# Nanobody mutations at the surface of a ParB/Sulfiredoxin domain

The surface covered by the binder combined two short helical stretches with neighbouring loops and the edges of strands, and it presented a mixture of acidic, polar and hydrophobic side chains. It belonged to a ParB/Sulfiredoxin domain-containing protein from Erysipelotrichales, and the sequence used may represent one domain of that protein. All structures and outcomes below were predicted by computation, and none was tested experimentally.

Target sequence: MRIIKVDISQINYQYRDYDQNLYDSVMRIGFSFPIQLIIKDNKYLCLDGHKRLSVLQDILEKNPQYKRGSQVYVLIKNNDNIRSNDCWRGRNSH

Starting nanobody (VHH) sequence: QVQLVESGGGLVQAGGSLRLSCAASGSFISNMTSGWYRQAPGKQRELVAAIRNRGTTEYADSVKGRFTLSRDNAKNTVYLQMNSLKPEDTAVYYCNVKLGGDYWGQGTQVTVSS

This is the structural model for those sequences.
């Protein structure tokens, strides 16, 4: 598996509420770990990192000169791993 | 890369209606503040309506009650329904999405004749 940079605008994720501590942390140091995605129908779907992406979007709107920009490191997961998948509860994120 | 395509502009008599559409490609806009600005000749571009990433909507005072902004996330499209149009609504209307800065469409002309 490879870590690459992807613009947040190309990631399909669910906006999630977050606390101010996470906002301040992302503002100060960015993301500590890659966003986890899969590729489905030639699109990046977020598996893990919805809150961090939500924070980044809000930072970018409030502070267009945010030093880390709109690109994030991502880890692309294999669809076969996700499509162990006949169980909708079968996500591997803990 | 983000691409924004506006449609629905044109010439209309005062009191009429138009519906603007902005279809986005190359990005997902569902979580971005997006909406419409307008610019009349010799004036600065001004906000008309915006829907925030959390779903709340803002309108310029001059259009409240007449314009309705909506977003269809499945179609990655933002709409502006413009009713009770006035000659002062005449402008180029620009679709806008916000990500680290502003992304703009090419603009669509709206002309309201008296």

Residues are numbered sequentially along each chain, not by an antibody scheme. On the target, the helical stretches comprised I8 to Q10 and Q57, D58, L60 and E61, with a loop from I11 through Y13 and Y15 nearby. All mutations were in the binder's complementarity-determining regions (CDRs). Each mutant was built on, and compared with, the best design up to that point, called the current lead.

## 1. N31H+N53T

The first mutant replaced binder N31 in CDR1 and N53 in CDR2. The starting design had no reliable placement on the target, so neither asparagine had assignable contacts. With N31H+N53T, predicted affinity for the target increased, and this mutant became the current lead.

H31 lay against target Y13 and formed hydrogen bonds to its backbone and to Q57. T53 packed against and hydrogen-bonded to target Q57 and E61, and its backbone also bonded to E61. A polar ring and a compact hydroxyl side chain plausibly suited this partly aromatic, partly polar patch, although their separate contributions could not be resolved.

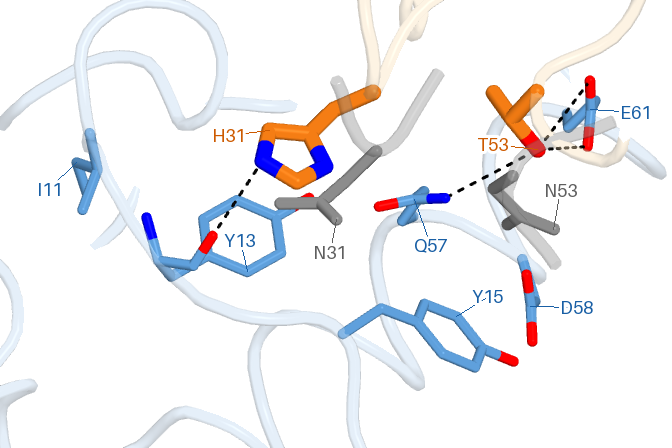
N31H+N53T near target Y13, Q57 and E61, with old side chains in gray, new ones in orange and target residues in blue. Only one of the repeated predictions is pictured each time, with dashes for its possible hydrogen bonds; the text goes by what most predictions agree on, which may be fewer bonds.

## 2. T33N

Binder T33 in CDR1, which hydrogen-bonded to target E61, was changed to asparagine. For the T33N variant, computed affinity declined sharply, and T33 was kept.

The binder no longer settled into a dependable pose. Asparagine can also donate hydrogen bonds, but its amide sits farther from the backbone than the threonine hydroxyl and may have been poorly placed to meet E61.

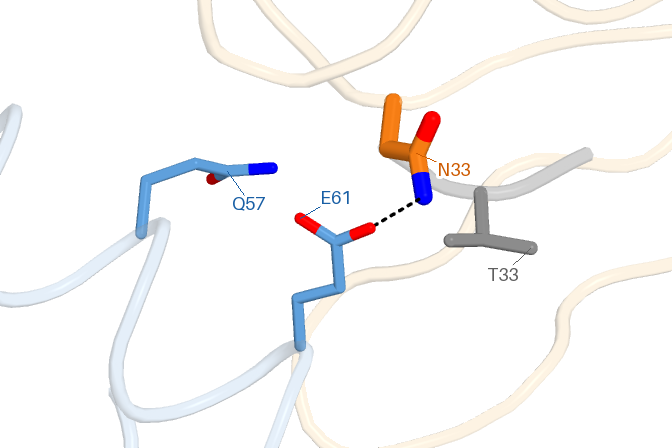
T33N shown with target Q57 and E61.

## 3. R54V

Valine replaced binder R54 in CDR2, which packed against and hydrogen-bonded to target Y15 and formed a salt bridge with D58. Predicted binding with R54V worsened greatly, leaving the current lead unchanged.

No well-defined complex was obtained. Valine is short and nonpolar, so it probably could neither reach Y15 nor replace the polar interactions of the arginine.

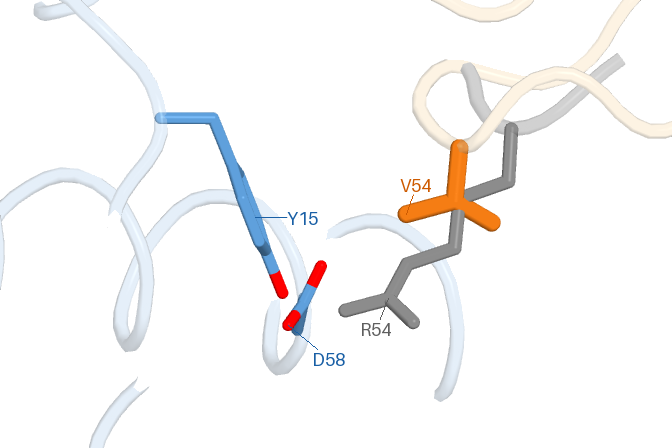
R54V beside target Y15 and D58.

## 4. L99I+Y103W

This mutant altered two CDR3 positions. Binder L99 rested against target I8, S9, Q57 and L60, while Y103 only grazed D7 and S9. Modeling suggested that, upon L99I+Y103W, the binder lost much of its affinity for the target, and neither mutation was retained.

The mutant's placement was uncertain. Moving the branch point at position 99 or enlarging the ring at 103 could have disturbed the fit, but this pairing did not distinguish between them.

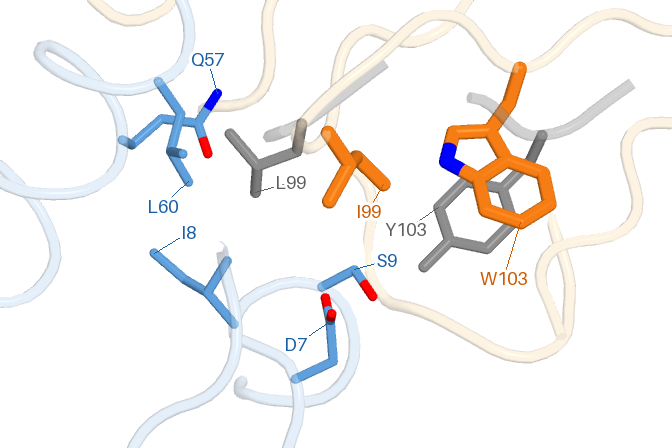
L99I+Y103W with target D7, I8, S9, Q57 and L60.

## 5. R54Y

Binder R54, the partner of target Y15 and D58, was next replaced by tyrosine. With this mutation, affinity for the target was expected to decrease steeply, so the arginine stayed.

The model could not position the mutant with confidence. Tyrosine offers bulk and a hydrogen-bonding group, yet it fared poorly, as valine had. The position therefore seemed to depend on something both lack, such as arginine's flexible reach or its positively charged tip.

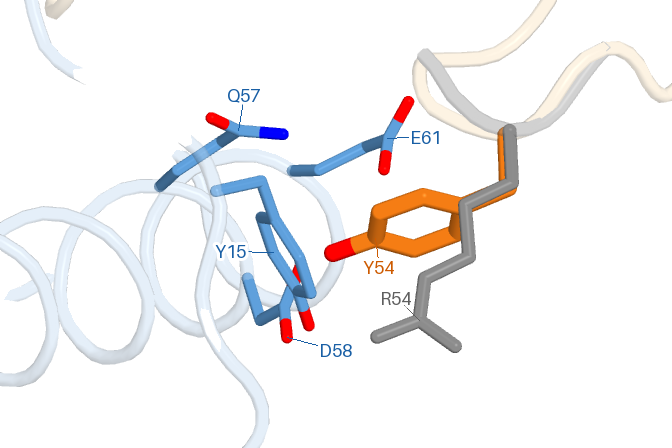
R54Y laid onto the earlier design's pose, near target Y15, Q57, D58 and E61.

## 6. T53D

Aspartate was substituted for binder T53, which packed against and hydrogen-bonded to target Q57 and E61. For the T53D variant, predicted affinity fell substantially, and the mutation was discarded.

No trustworthy binding mode remained. Aspartate lacks the threonine's hydroxyl donor and methyl group, which probably accounted for the loss. Placing a negative charge near target E61 and D58 may have added repulsion.

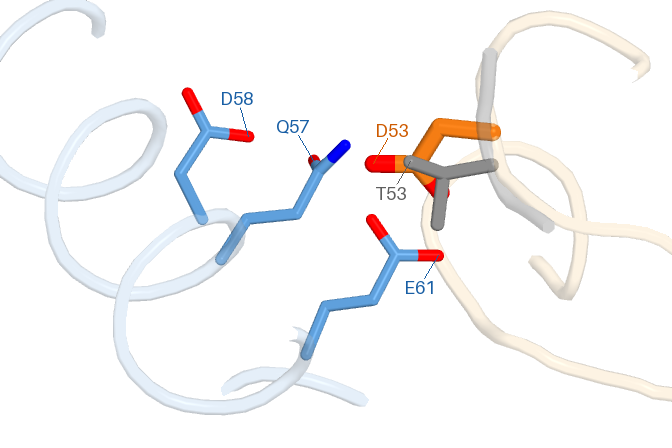
T53D superimposed on the earlier design's pose, with target Q57, D58 and E61.

## 7. T53H

The same threonine, seated against target Q57 and E61, was changed to histidine. Modeled binding with T53H was far worse, and the current lead kept T53.

The pose was again unresolved. Histidine can donate a hydrogen bond and carries no negative charge, so repulsion could not explain both substitutions. A close fit of the small, branched, hydroxyl-bearing threonine was the likelier common requirement.

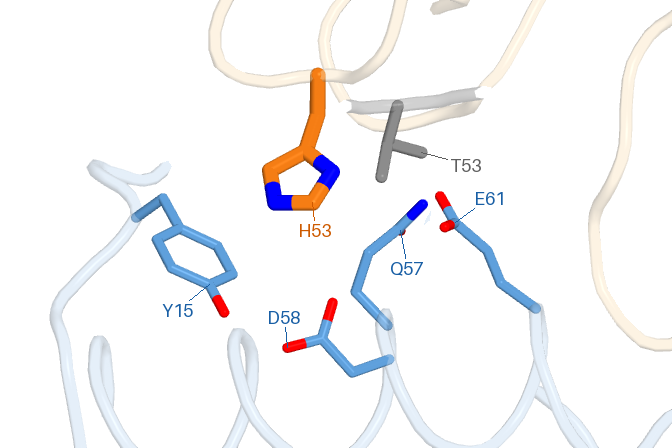
T53H among target Y15, Q57, D58 and E61.

## 8. H31K+R52F

Binder H31 lay against target Y13 and hydrogen-bonded to its backbone and to Q57, while R52 in CDR2 packed against E61. They were changed to lysine and phenylalanine, respectively. Modeling indicated a large loss of affinity upon H31K+R52F, and both mutations were dropped.

The mutant had no convincing position on the target. Lysine removed the ring next to Y13, and phenylalanine removed a positive charge next to E61. Either could have been responsible.

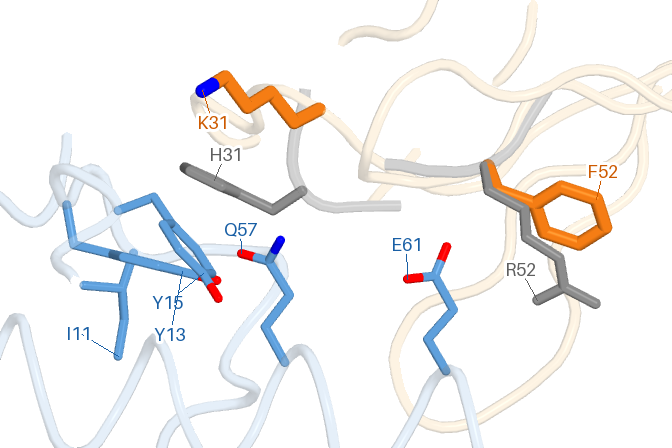
H31K+R52F laid onto the earlier design's pose, with target Y13, Q57 and E61.

## 9. F28Q+G100Y

Binder F28 in CDR1 covered target Q10, I11 and N12 and made a backbone-to-backbone hydrogen bond with S9. G100 in CDR3 lightly brushed L60 and P64. With F28Q+G100Y, predicted affinity dropped markedly, and the current lead stood.

No reliable pose emerged. Glutamine gave up a broad aromatic packing surface, while tyrosine introduced considerable bulk where there had been no side chain. The two effects could not be separated.

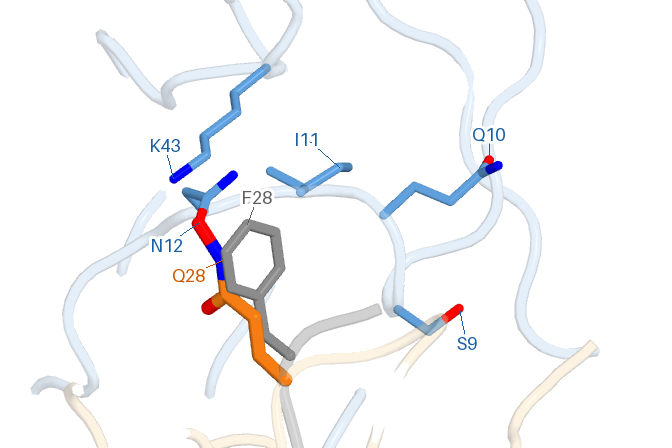
F28Q with target S9, Q10, I11, N12 and K43.

## 10. L99W

Tryptophan replaced binder L99, which contacted target I8, S9, Q57 and L60. For the L99W variant, computed affinity declined, and leucine was retained.

The complex lost its defined arrangement. Because tryptophan is also hydrophobic, the result suggested that shape mattered here, with the large, rigid ring fitting poorly between the two helical stretches.

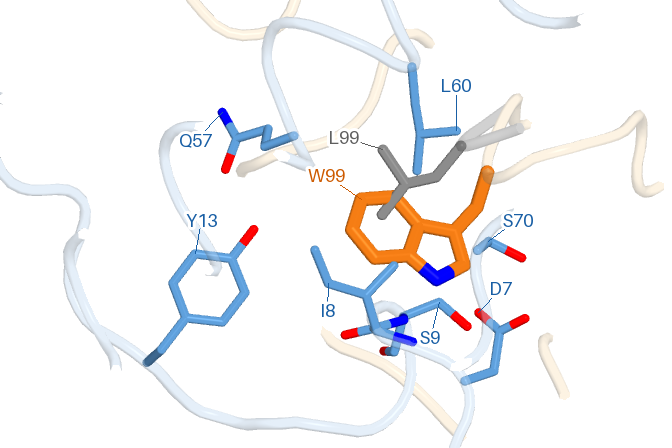
L99W superimposed on the earlier design's pose, near target I8, S9, Q57 and L60.

## 11. M32A

Binder M32 in CDR1, which packed against target S9, was shortened to alanine. Predicted binding with M32A worsened severely, so the methionine remained.

The binder could no longer be placed reliably. The contact with S9 alone seemed too modest to explain so large an effect. Methionine may also have supported the loop carrying H31 and T33, although the contacts did not establish this.

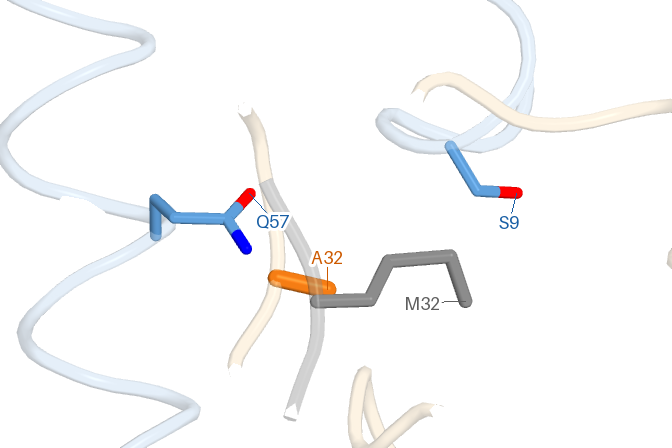
M32A next to target S9 and Q57.

## 12. G101Y

Binder G101 in CDR3 had no consistent contact with the target and was changed to tyrosine. Modeling suggested that, upon G101Y, the binder gained affinity for the target, and this mutant became the current lead.

Y101 made only a glancing contact with target S70, and binder L99 lost its contact with S9. These changes did not explain the gain. One possibility was that replacing a flexible glycine restricted CDR3 to a more suitable conformation.

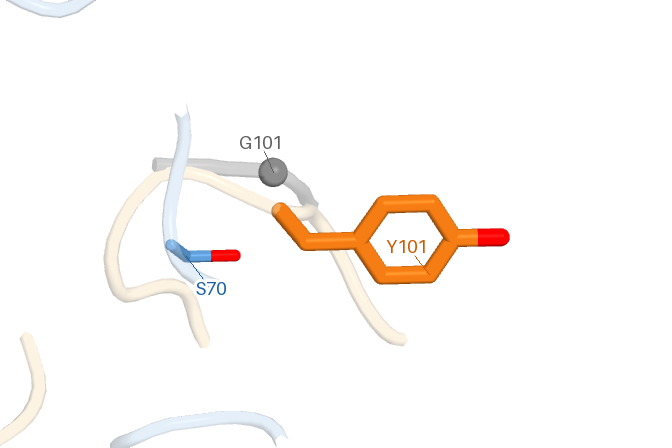
G101Y shown with target S70.

## 13. F28N

In the current lead, binder F28 packed against target Q10, I11, N12 and K43 and retained its backbone hydrogen bond with S9. With asparagine in its place, affinity for the target was predicted to decrease, and F28 was kept.

N28 made only faint contact with target S9, N12 and Y13, and the backbone bond was gone. A new hydrogen bond from binder Y103 to S9 did not compensate. The phenyl ring probably supplied packing that also held the backbone in position, an interpretation consistent with the earlier mutant containing F28Q.

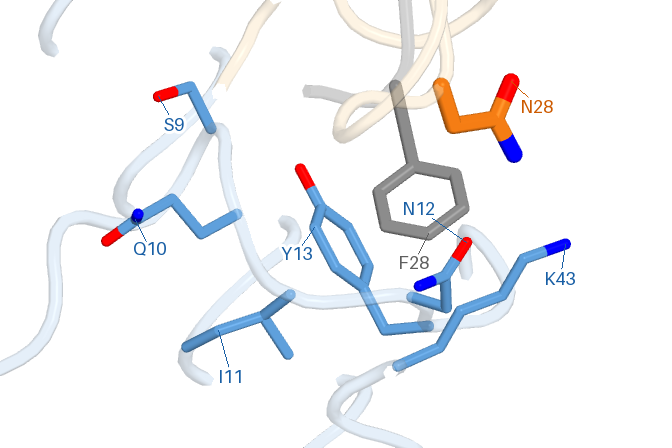
F28N among target S9, Q10, I11, N12, Y13 and K43.

## 14. G100A

Binder G100, now only skimming target L60, was changed to alanine. For the G100A variant, predicted affinity improved, and the mutation was carried forward alongside G101Y.

A100 packed against target L60. Binder L99 gained contact with E61 while losing I8 and Q57, and R54 lost its salt bridge with D58, which was therefore apparently dispensable. A methyl group likely suited the nonpolar L60 surface without the bulk of the tyrosine tried earlier together with F28Q.

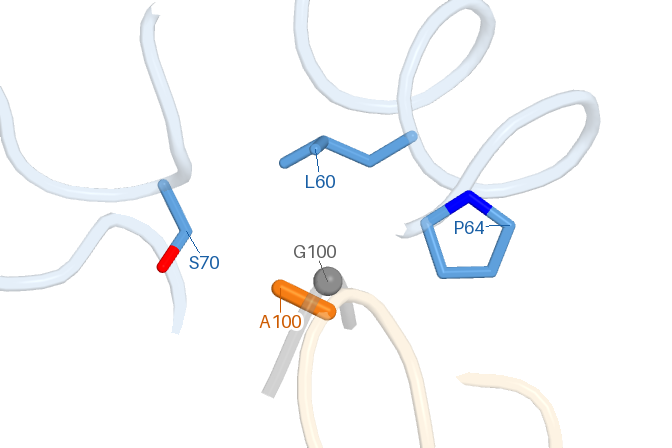
G100A near target L60, P64 and S70.

## 15. S27A

Alanine replaced binder S27 in CDR1, which rested against target S9. Computed binding with S27A improved, making this mutant the current lead.

A27 packed against the same target residue, so the contacts offered no clear explanation. The serine had formed no hydrogen bond to the target, and removing its hydroxyl may have lowered the cost of excluding water from that spot.

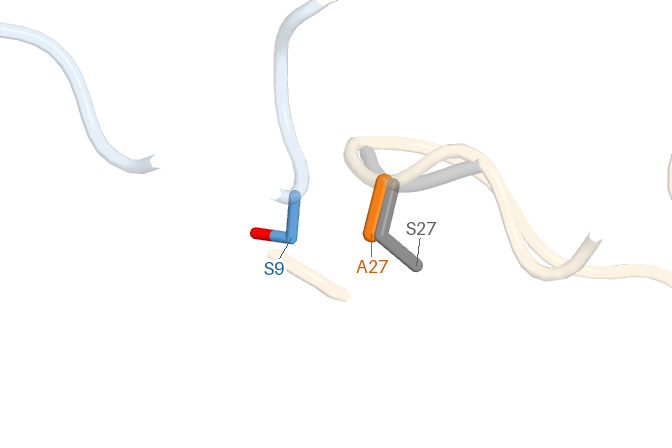
S27A beside target S9.

## 16. L99I

Binder L99, by this stage packed against target L60 and E61, was changed to isoleucine with no accompanying mutation. Modeling suggested that the binder lost affinity upon L99I, and the mutation was not adopted.

I99 contacted target I8, Q57 and L60 but not E61, and neighbouring binder A100 lost its packing against L60. Branching closer to the backbone may have shifted the loop. Taken with L99W, this pointed to a preference for leucine's particular shape over hydrophobicity in general.

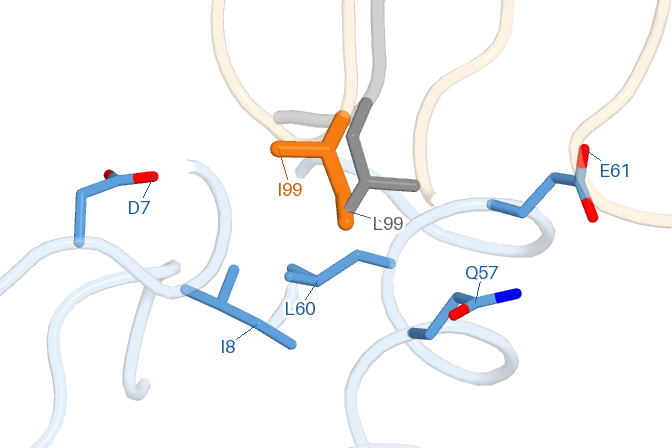
L99I with target I8, Q57, L60 and E61.

## 17. R54I

Isoleucine replaced binder R54, which still packed against and hydrogen-bonded to target Y15. With R54I, predicted affinity decreased sharply, and the current lead was unchanged.

I54 made no sustained contact with the target. Since the salt bridge to D58 was already absent, the loss most likely reflected the interaction with Y15. The valine, tyrosine and isoleucine results all fitted a need for arginine's long side chain and charged, hydrogen-bonding tip.

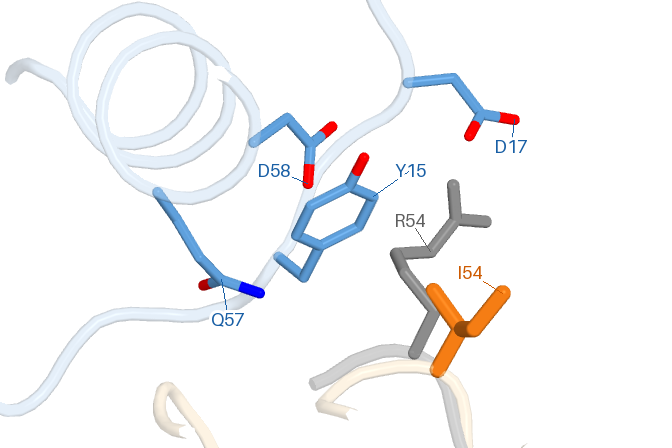
R54I near target Y15, D17, Q57 and D58.

## Final design and preferences of the target

The best design overall carried S27A+N31H+N53T+G100A+G101Y. Its predicted binding was far better than that of the starting nanobody, and its interface was modeled with confidence.

Final sequence: QVQLVESGGGLVQAGGSLRLSCAASGAFISHMTSGWYRQAPGKQRELVAAIRTRGTTEYADSVKGRFTLSRDNAKNTVYLQMNSLKPEDTAVYYCNVKLAYDYWGQGTQVTVSS

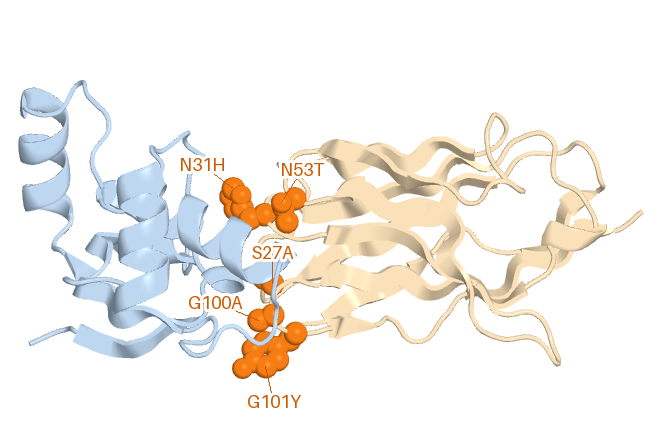
The whole final complex, with the target in pale blue, the binder in pale orange and side chains that differ from the start as orange spheres.

The predictions favored a polar core around target Q57 and E61, met by the compact hydroxyl side chains of binder T33 and T53. Along the target stretch from S9 to Y15, they favored an aromatic ring at binder position 28, methionine at 32 and arginine at 54 reaching Y15. Histidine at 31 linked target Y13 and Q57, although it was never varied alone. At target L60, leucine at binder position 99 and alanine at 100 provided the preferred nonpolar packing. Alanine at 27 and tyrosine at 101 also helped, for less evident reasons.

The predictions argued against asparagine at binder position 33, acidic or bulky residues at 53, aliphatic or aromatic replacements for R54, and smaller side chains at 28 or 32. They also disfavored enlarging or rebranching L99. Overall, they favored preserving the close-fitting contact residues and refining the small residues beside them.